# Exploring a minibinder interface with a Lacal_2735 family protein

Our target was a Lacal_2735 family protein from Bacteroidales. Its binding site was a mostly helical surface, with aromatic and aliphatic side chains set among charged and polar ones.

The target sequence: MEKYNRIVIELYKKCFSDHINGKEIDENVVSEAQKELNFAIDKAKVHNEPTDELESLKEDINHLKYNLL

The starting minibinder, 83 residues long: SELFRFHAPLAPGSYLVMTFEKKDGELDMIDAETITAEEAEKVFKEAVARISPPAAKEYERLRKSGGSAGIKVAELIAKYLLQ

Backbone model:
Amino acid sequence: MEKYNRIVIELYKKCFSDHINGKEIDENVVSEAQKELNFAIDKAKVHNEPTDELESLKEDINHLKYNLL
Amino acid sequence: SELFRFHAPLAPGSYLVMTFEKKDGELDMIDAETITAEEAEKVFKEAVARISPPAAKEYERLRKSGGSAGIKVAELIAKYLLQ
Repeated sequence: MEKYNRIVIELYKKCFSDHINGKEIDENVVSEAQKELNFAIDKAKVHNEPTDELESLKEDINHLKYNLL
Repeated sequence: SELFRFHAPLAPGSYLVMTFEKKDGELDMIDAETITAEEAEKVFKEAVARISPPAAKEYERLRKSGGSAGIKVAELIAKYLLQ
């Protein structure tokens, strides 16, 4: 869990820093964040671990993606 | 540069604490980690002491919401700390 959160958190920090400063968000970084979150969620399910923290982070990233138009 | 810490709900009993660095008119999220409810309350009290009463009211409202609270807290921070 901690390992997955660390990778995801670095991608989350990059996306949100760019967003709050009004900078263009790199769609590839958002897609990588989504991929890493989905992978972490799937692993947590296989290990019968909670996914609710990861689902919440995924929801935040999804909102950034939908605002990228 | 100045450092600010804010939290947002993440899951039941779990909170995301975000550390922002304000430098040269920009904010950078330099750290984010999960914390417990007890730690979140300490972060909340420290944060509200450093922001305006209207911002503190909105921050308190957001910390009680679910879902995308992290992004909304970050947007609030930008609104009140950059302008």

All complexes here were predicted, and every effect on binding was judged from the computed interface rather than measured.

At the start, the binder's first strand met target Asp52, Glu53, Ser56 and Leu57. Its third strand ran along the target from Ile9 to Lys23, and its third helix lay against target Phe16, Ile20, His63 and Leu64. Each variant was made from, and compared with, the best design so far, which we will call the baseline.

## 1. Ser14→Tyr and Met29→Gln

We began on the strands. Binder Ser14, on the second, hydrogen-bonded to target Glu53, while Met29, on the third, rested against target Tyr12, Lys13 and Phe16. Substituting tyrosine and glutamine was predicted to be harmful, and no reliable binding pose emerged. Losing a compact hydrogen-bonding group or putting an amide beside aromatic rings could have been responsible.

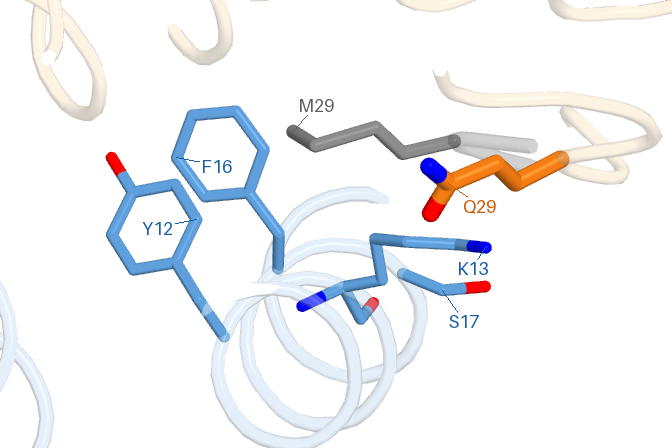
Met29→Gln, with the old side chain in gray, the new one in orange, and target Tyr12, Lys13, Phe16 and Ser17 in blue. Throughout, dashed lines are the polar contacts of just the one model drawn; the text follows the consensus of the predictions, so the two can differ.

## 2. Gly70→Ile and Ile71→Ala

In the binder's third helix, Gly70 grazed target Tyr12, Phe16 and Asp60, and Ile71 packed against target Phe16, His63 and Leu64. These substitutions were expected to hurt badly. The binder could not be placed with confidence, perhaps because the pair added bulk where space was tight and removed it where it was useful.

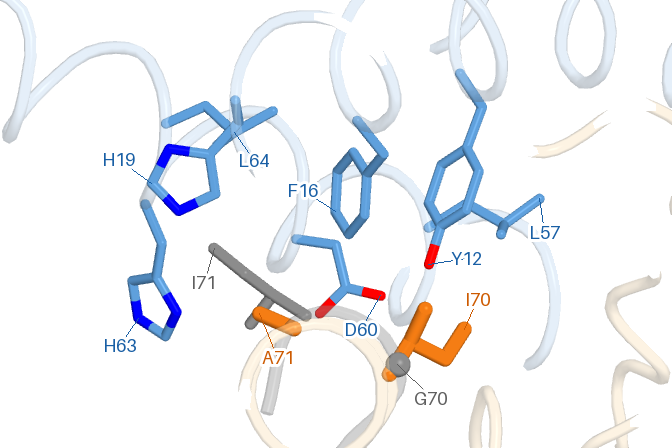
Gly70→Ile and Ile71→Ala, overlaid on the earlier pose near target Phe16, Asp60, His63 and Leu64.

## 3. Ala32→Val and Ile71→Leu

Binder Ala32, on the third strand, touched target Ile9 and Lys13. It grew to valine, while binder Ile71, beside target Phe16, became its isomer leucine. The combination was predicted to be harmful and left the pose uncertain. Leucine branches farther from the backbone than isoleucine, which may have spoiled the fit, although either substitution could have contributed.

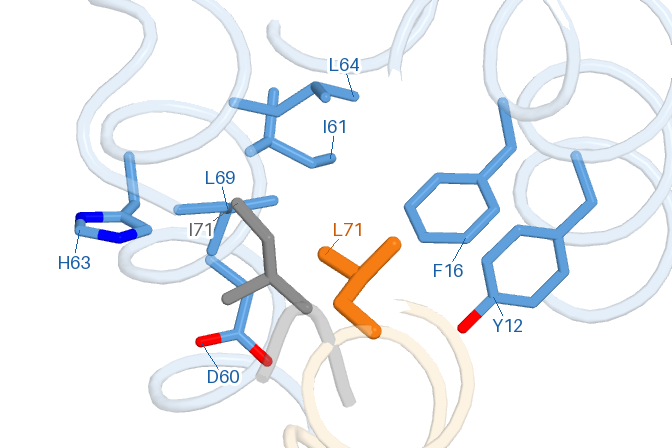
Ile71→Leu among target Phe16, Asp60, His63 and Leu64.

## 4. Ala11→Ser and Ile71→Leu

The same leucine now came with a substitution at first-strand Ala11, which sat against target Asp52 and Glu53. This pairing was also expected to hurt, and it gave no dependable pose. Two setbacks sharing Leu71 suggested that shape mattered at that binder position, though leucine was never tested alone.

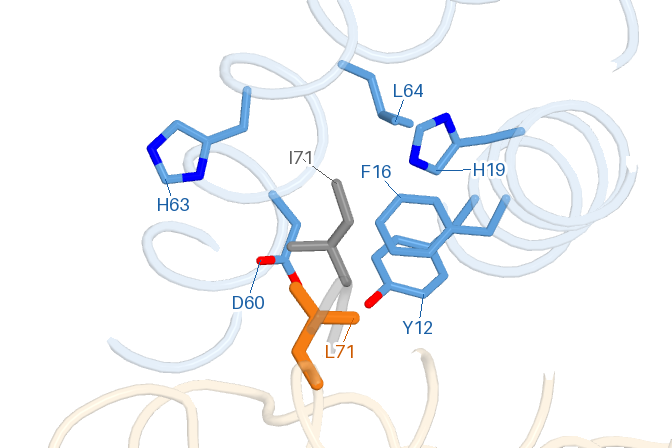
Ile71→Leu, superimposed on the earlier pose beside target Phe16, His63 and Leu64.

## 5. Leu10→Met and Asp31→His

Binder Leu10, on the first strand, leaned on target Glu53 and Leu57 and made a backbone hydrogen bond to target Ser56. Third-strand Asp31 only brushed target Lys13. Methionine and histidine together were predicted to be harmful. With no trustworthy pose, the contacts offered no explanation.

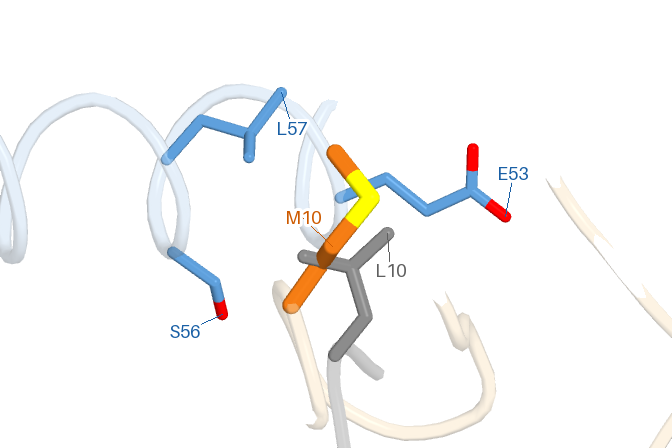
Leu10→Met, laid onto the earlier pose with target Glu53, Ser56 and Leu57.

## 6. Leu10→Gln and Ala32→Val

Here binder Leu10, against target Glu53 and Leu57, became polar, and Ala32, against target Ile9 and Lys13, again became valine. The pair was expected to help, and this variant became the baseline.

Gln10 hydrogen-bonded to target Tyr4 and the backbone of target Glu53, while keeping the backbone bond to Ser56. Val32 packed against target Ile9 and Tyr12. Elsewhere, binder Thr34 gained packing and a hydrogen bond with target Tyr4, and binder Leu16 reached target Leu57. Glutamine's amide can both donate and accept hydrogen bonds, which probably suited this polar corner, but valine may have shared the credit.

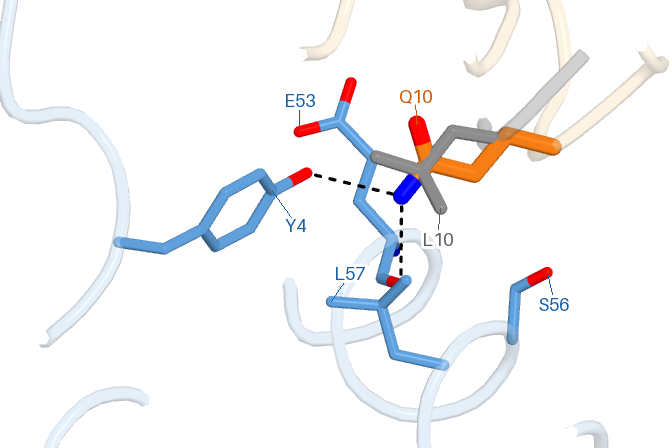
Leu10→Gln beside target Tyr4, Glu53, Ser56 and Leu57.

## 7. Ala11→Gly and Glu26→Ile

In the new baseline, binder Ala11 still touched target Asp52 and Glu53, while third-strand Glu26 skimmed target Asn21 and Lys23. The substitutions were predicted to be very harmful, and the pose became unreliable. Glycine may have loosened the strand, while isoleucine removed a potentially useful negative charge near the target's lysine.

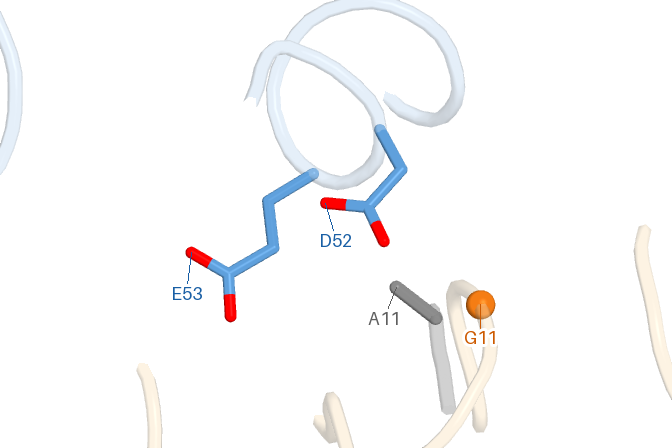
Ala11→Gly, overlaid on the earlier pose next to target Asp52 and Glu53.

## 8. Gln10→Lys and Met29→Glu

What would charges do at binder Gln10, bonded to target Tyr4 and Glu53, and at Met29, nestled against target Tyr12, Lys13 and Phe16? They were expected to hurt severely, with no convincing complex found. Each had an opposite charge nearby, but that probably could not repay disrupted hydrogen bonds or a carboxylate pressed against aromatic rings.

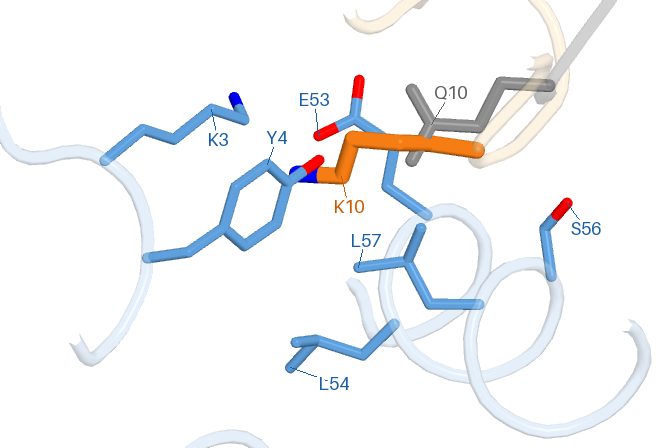
Gln10→Lys, placed on the earlier pose near target Tyr4, Glu53 and Ser56.

## 9. Leu27→Asn and Val32→Gln

On the third strand, binder Leu27 covered target Ile20 and made a backbone hydrogen bond to target Asn21. Binder Val32 met target Ile9 and Tyr12. Turning both into amides was predicted to be highly harmful. The binder's placement was uncertain, plausibly because hydrophobic patches on the target had lost their nonpolar partners.

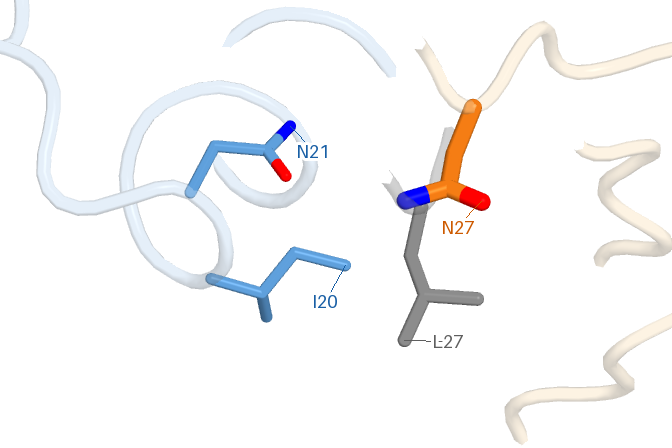
Leu27→Asn, superimposed on the earlier pose with target Ile20 and Asn21.

## 10. Gln10→Tyr and Leu27→Gln

An aromatic ring replaced the binder glutamine bonded to target Tyr4, and an amide replaced the leucine on target Ile20. Together they were expected to hurt greatly, and no credible pose resulted. This again hinted that binder position 27 preferred a nonpolar side chain, although the tyrosine could have done the damage itself.

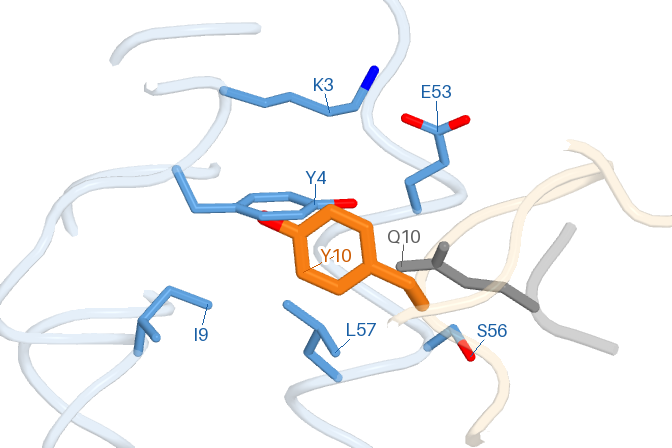
Gln10→Tyr, laid onto the earlier pose among target Tyr4, Glu53, Ser56 and Leu57.

## 11. Gln10→Arg and Leu82→Phe

Binder Gln10, linking target Tyr4 and Glu53, next became arginine. Leu82, at the end of the third helix and hardly touching target Ile20 and Asn21, became phenylalanine. This variant was predicted to be very harmful.

Arg10 lay against target Ser56 without glutamine's hydrogen bonds, and Phe82 stayed peripheral. Despite some new contacts elsewhere, binder Ala11 and Ser14 lost their packing against target Glu53, as did binder Leu16 against target Tyr12. Arginine seemed the likelier cause.

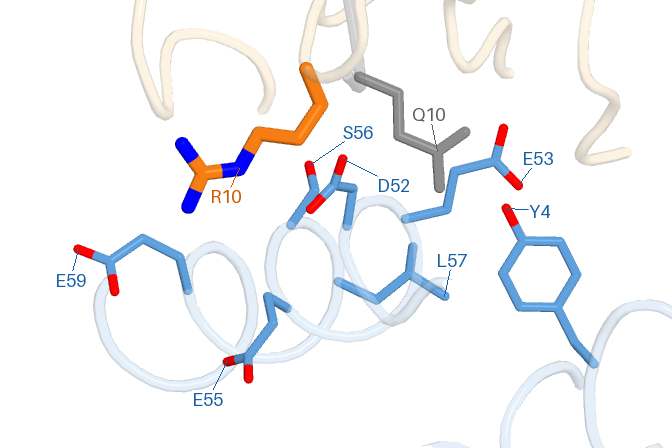
Gln10→Arg near target Tyr4, Glu53, Ser56 and Glu59.

## 12. Leu3→Ile and Pro9→Glu

Neither Leu3 nor Pro9, both on the binder's first strand, consistently touched the target. Replacing them was expected to hurt. The new residues made no steady contact either, but their neighbors rearranged: binder Thr34 gained packing against target Glu53 while binder Ala11 and Ser14 lost it. Removing proline's backbone constraint may have shifted the strand.

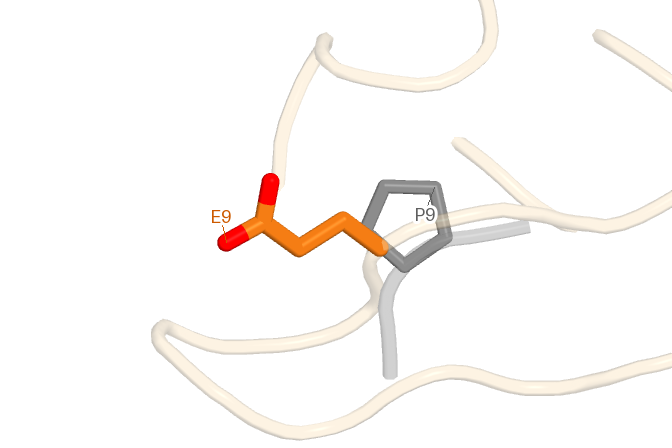
Pro9→Glu, with no target residue close enough to be drawn.

## 13. Glu26→Tyr and Val32→Phe

Aromatic rings entered the binder's third strand at Glu26, loosely beside target Asn21 and Lys23, and at Val32, against target Ile9 and Tyr12. They were predicted to be harmful.

Yet Tyr26 packed against both target neighbors and hydrogen-bonded to Lys23, while Phe32 reached target Tyr4, Ile9, Tyr12 and Lys13. The contacts did not explain the result, a reminder that touching more of a target need not improve predicted binding.

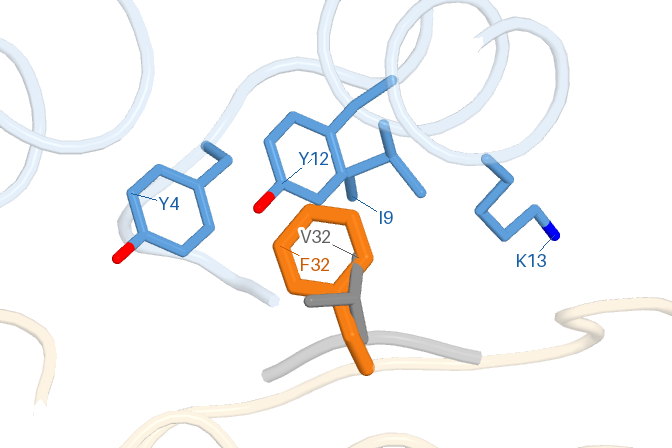
Val32→Phe among target Tyr4, Ile9, Tyr12 and Lys13.

## 14. Ala11→His and Met29→Phe

Rings also replaced binder Ala11, against target Asp52 and Glu53, and Met29, against target Tyr12, Lys13 and Phe16. This pair was expected to hurt substantially and produced no reliable pose. Rigid rings may have fitted poorly where a methyl group and a flexible chain had sat.

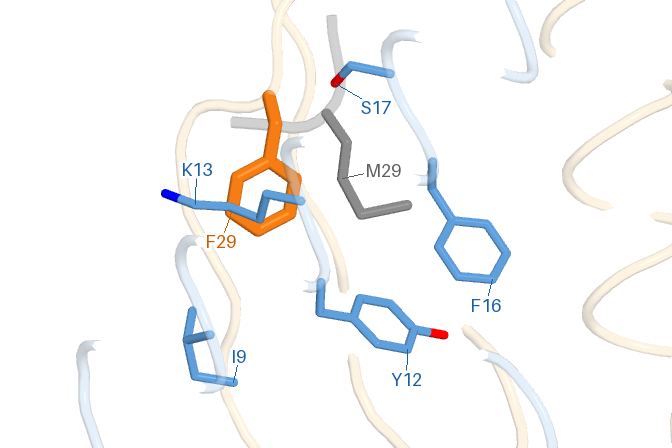
Met29→Phe, overlaid on the earlier pose beside target Tyr12, Lys13 and Phe16.

## 15. Gly70→Asn and Ile71→Lys

Back in the third helix, binder Gly70 lay at the fringe of target Tyr12, Phe16 and Asp60, and Ile71 rested on target Phe16 and His63. Asparagine and lysine were predicted to be severely harmful. The complex was left uncertain, and burying polar or charged groups against the target's phenylalanine was a plausible cost.

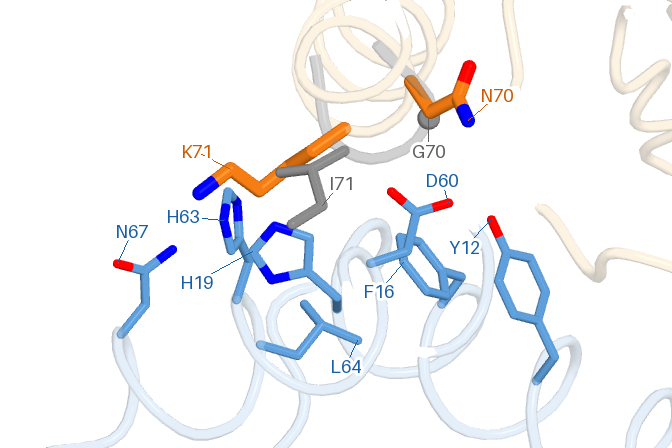
Gly70→Asn and Ile71→Lys, placed on the earlier pose near target Phe16, Asp60 and His63.

## 16. Ser68→Gln and Gly70→Ala

Binder Ser68, in the loop before that helix, lightly touched target Asp60 and His63, much as Gly70 did target Phe16. Glutamine and alanine were predicted to be helpful, and both were carried into the baseline.

Gln68 packed against target His63, and Ala70 against target Phe16. Alanine's methyl group may have filled a small gap and steadied the helix, while glutamine offered longer reach. Their contributions were not separated.

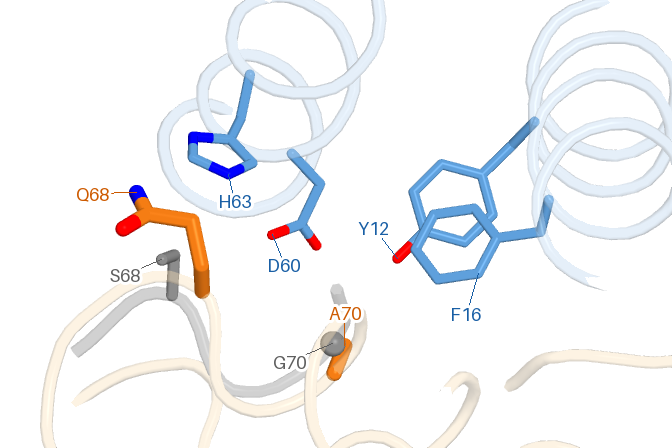
Ser68→Gln and Gly70→Ala with target Tyr12, Phe16, Asp60 and His63.

## 17. Gln10→Leu and Gln68→Ser

Binder Gln10, bonded to target Tyr4 and Glu53, and Gln68, resting on target His63, both reverted to their starting residues. Going back was expected to hurt.

Leu10 packed against target Glu53, Ser56 and Leu57, but glutamine's side-chain hydrogen bonds disappeared, along with the bond from binder Thr34 to target Tyr4. Ser68 still touched target His63 and even hydrogen-bonded to it, so the lost polar network seemed the better explanation.

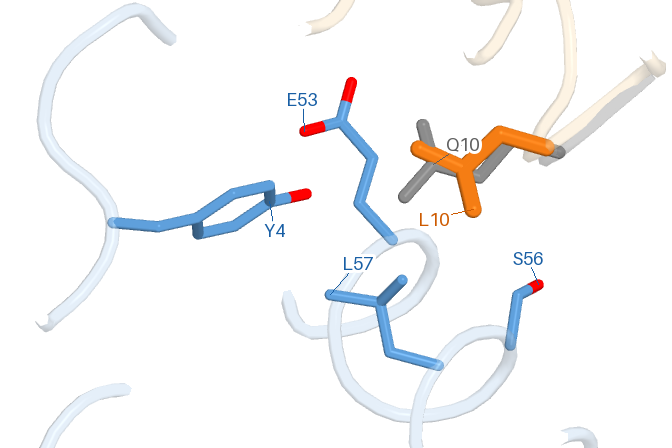
Gln10→Leu beside target Tyr4, Glu53, Ser56 and Leu57.

## 18. Arg63→Lys and Ala70→Leu

Binder Arg63, in the second helix, had no lasting target contact, whereas Ala70 sat against target Phe16. Lysine and leucine were predicted to be very harmful.

Lys63 remained uninvolved, and Leu70 met target Tyr12 and Phe16. Across the interface, binder Gln10 let go of target Tyr4 and Glu53 in favor of Ser56. The larger leucine may have wedged the binder out of position.

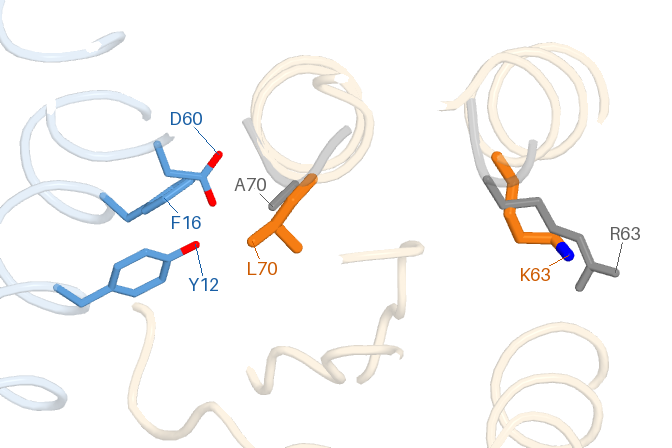
Ala70→Leu and Arg63→Lys, with target Tyr12, Phe16 and Asp60.

## What the predictions favored

The best design was variant 16, carrying Leu10→Gln, Ala32→Val, Ser68→Gln and Gly70→Ala. Relative to the start, these substitutions together were expected to help greatly, and the interface was predicted with confidence.

Its sequence: SELFRFHAPQAPGSYLVMTFEKKDGELDMIDVETITAEEAEKVFKEAVARISPPAAKEYERLRKSGGQAAIKVAELIAKYLLQ

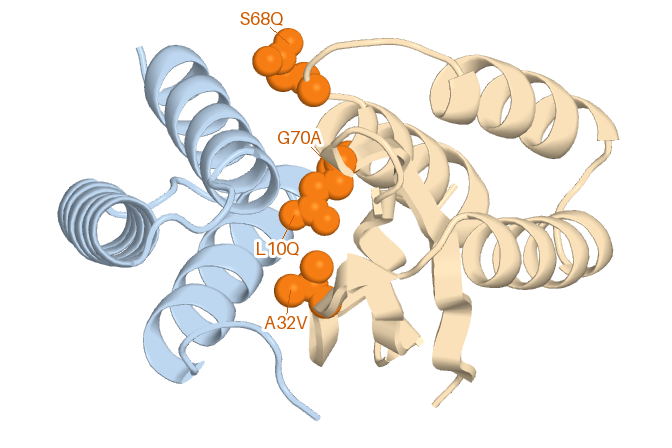
The whole final complex, with the target pale blue, the binder pale orange, and side chains that differ from the start as orange spheres.

So what did this target want? The predictions favored closely fitted nonpolar side chains over its Ile9, Tyr12, Phe16 and Ile20. The binder supplied Leu27, Met29 and Val32 from its third strand, and small Ala70 and branched Ile71 from its third helix. Binder Leu16, Phe20, Ala74 and Ala78 added packing but were never varied, and backbone hydrogen bonds tied the third strand to target Lys13, Ser17 and Asn21.

Around that patch, the predictions favored neutral polar groups: binder Gln10 bridging target Tyr4 and Glu53, supported by binder Thr34, and Gln68 against target His63. Small binder residues, Ala11 and Ser14, appeared to suit the surface around target Glu53.

Because substitutions came in pairs, these individual preferences remained inferences. On the binder, the predictions argued against positive charge or a ring at position 10, polar replacements at 27, 29, 32 or 71, rings at 29 or 32, reshaping Ile71, and the side chains larger than alanine tried at 70.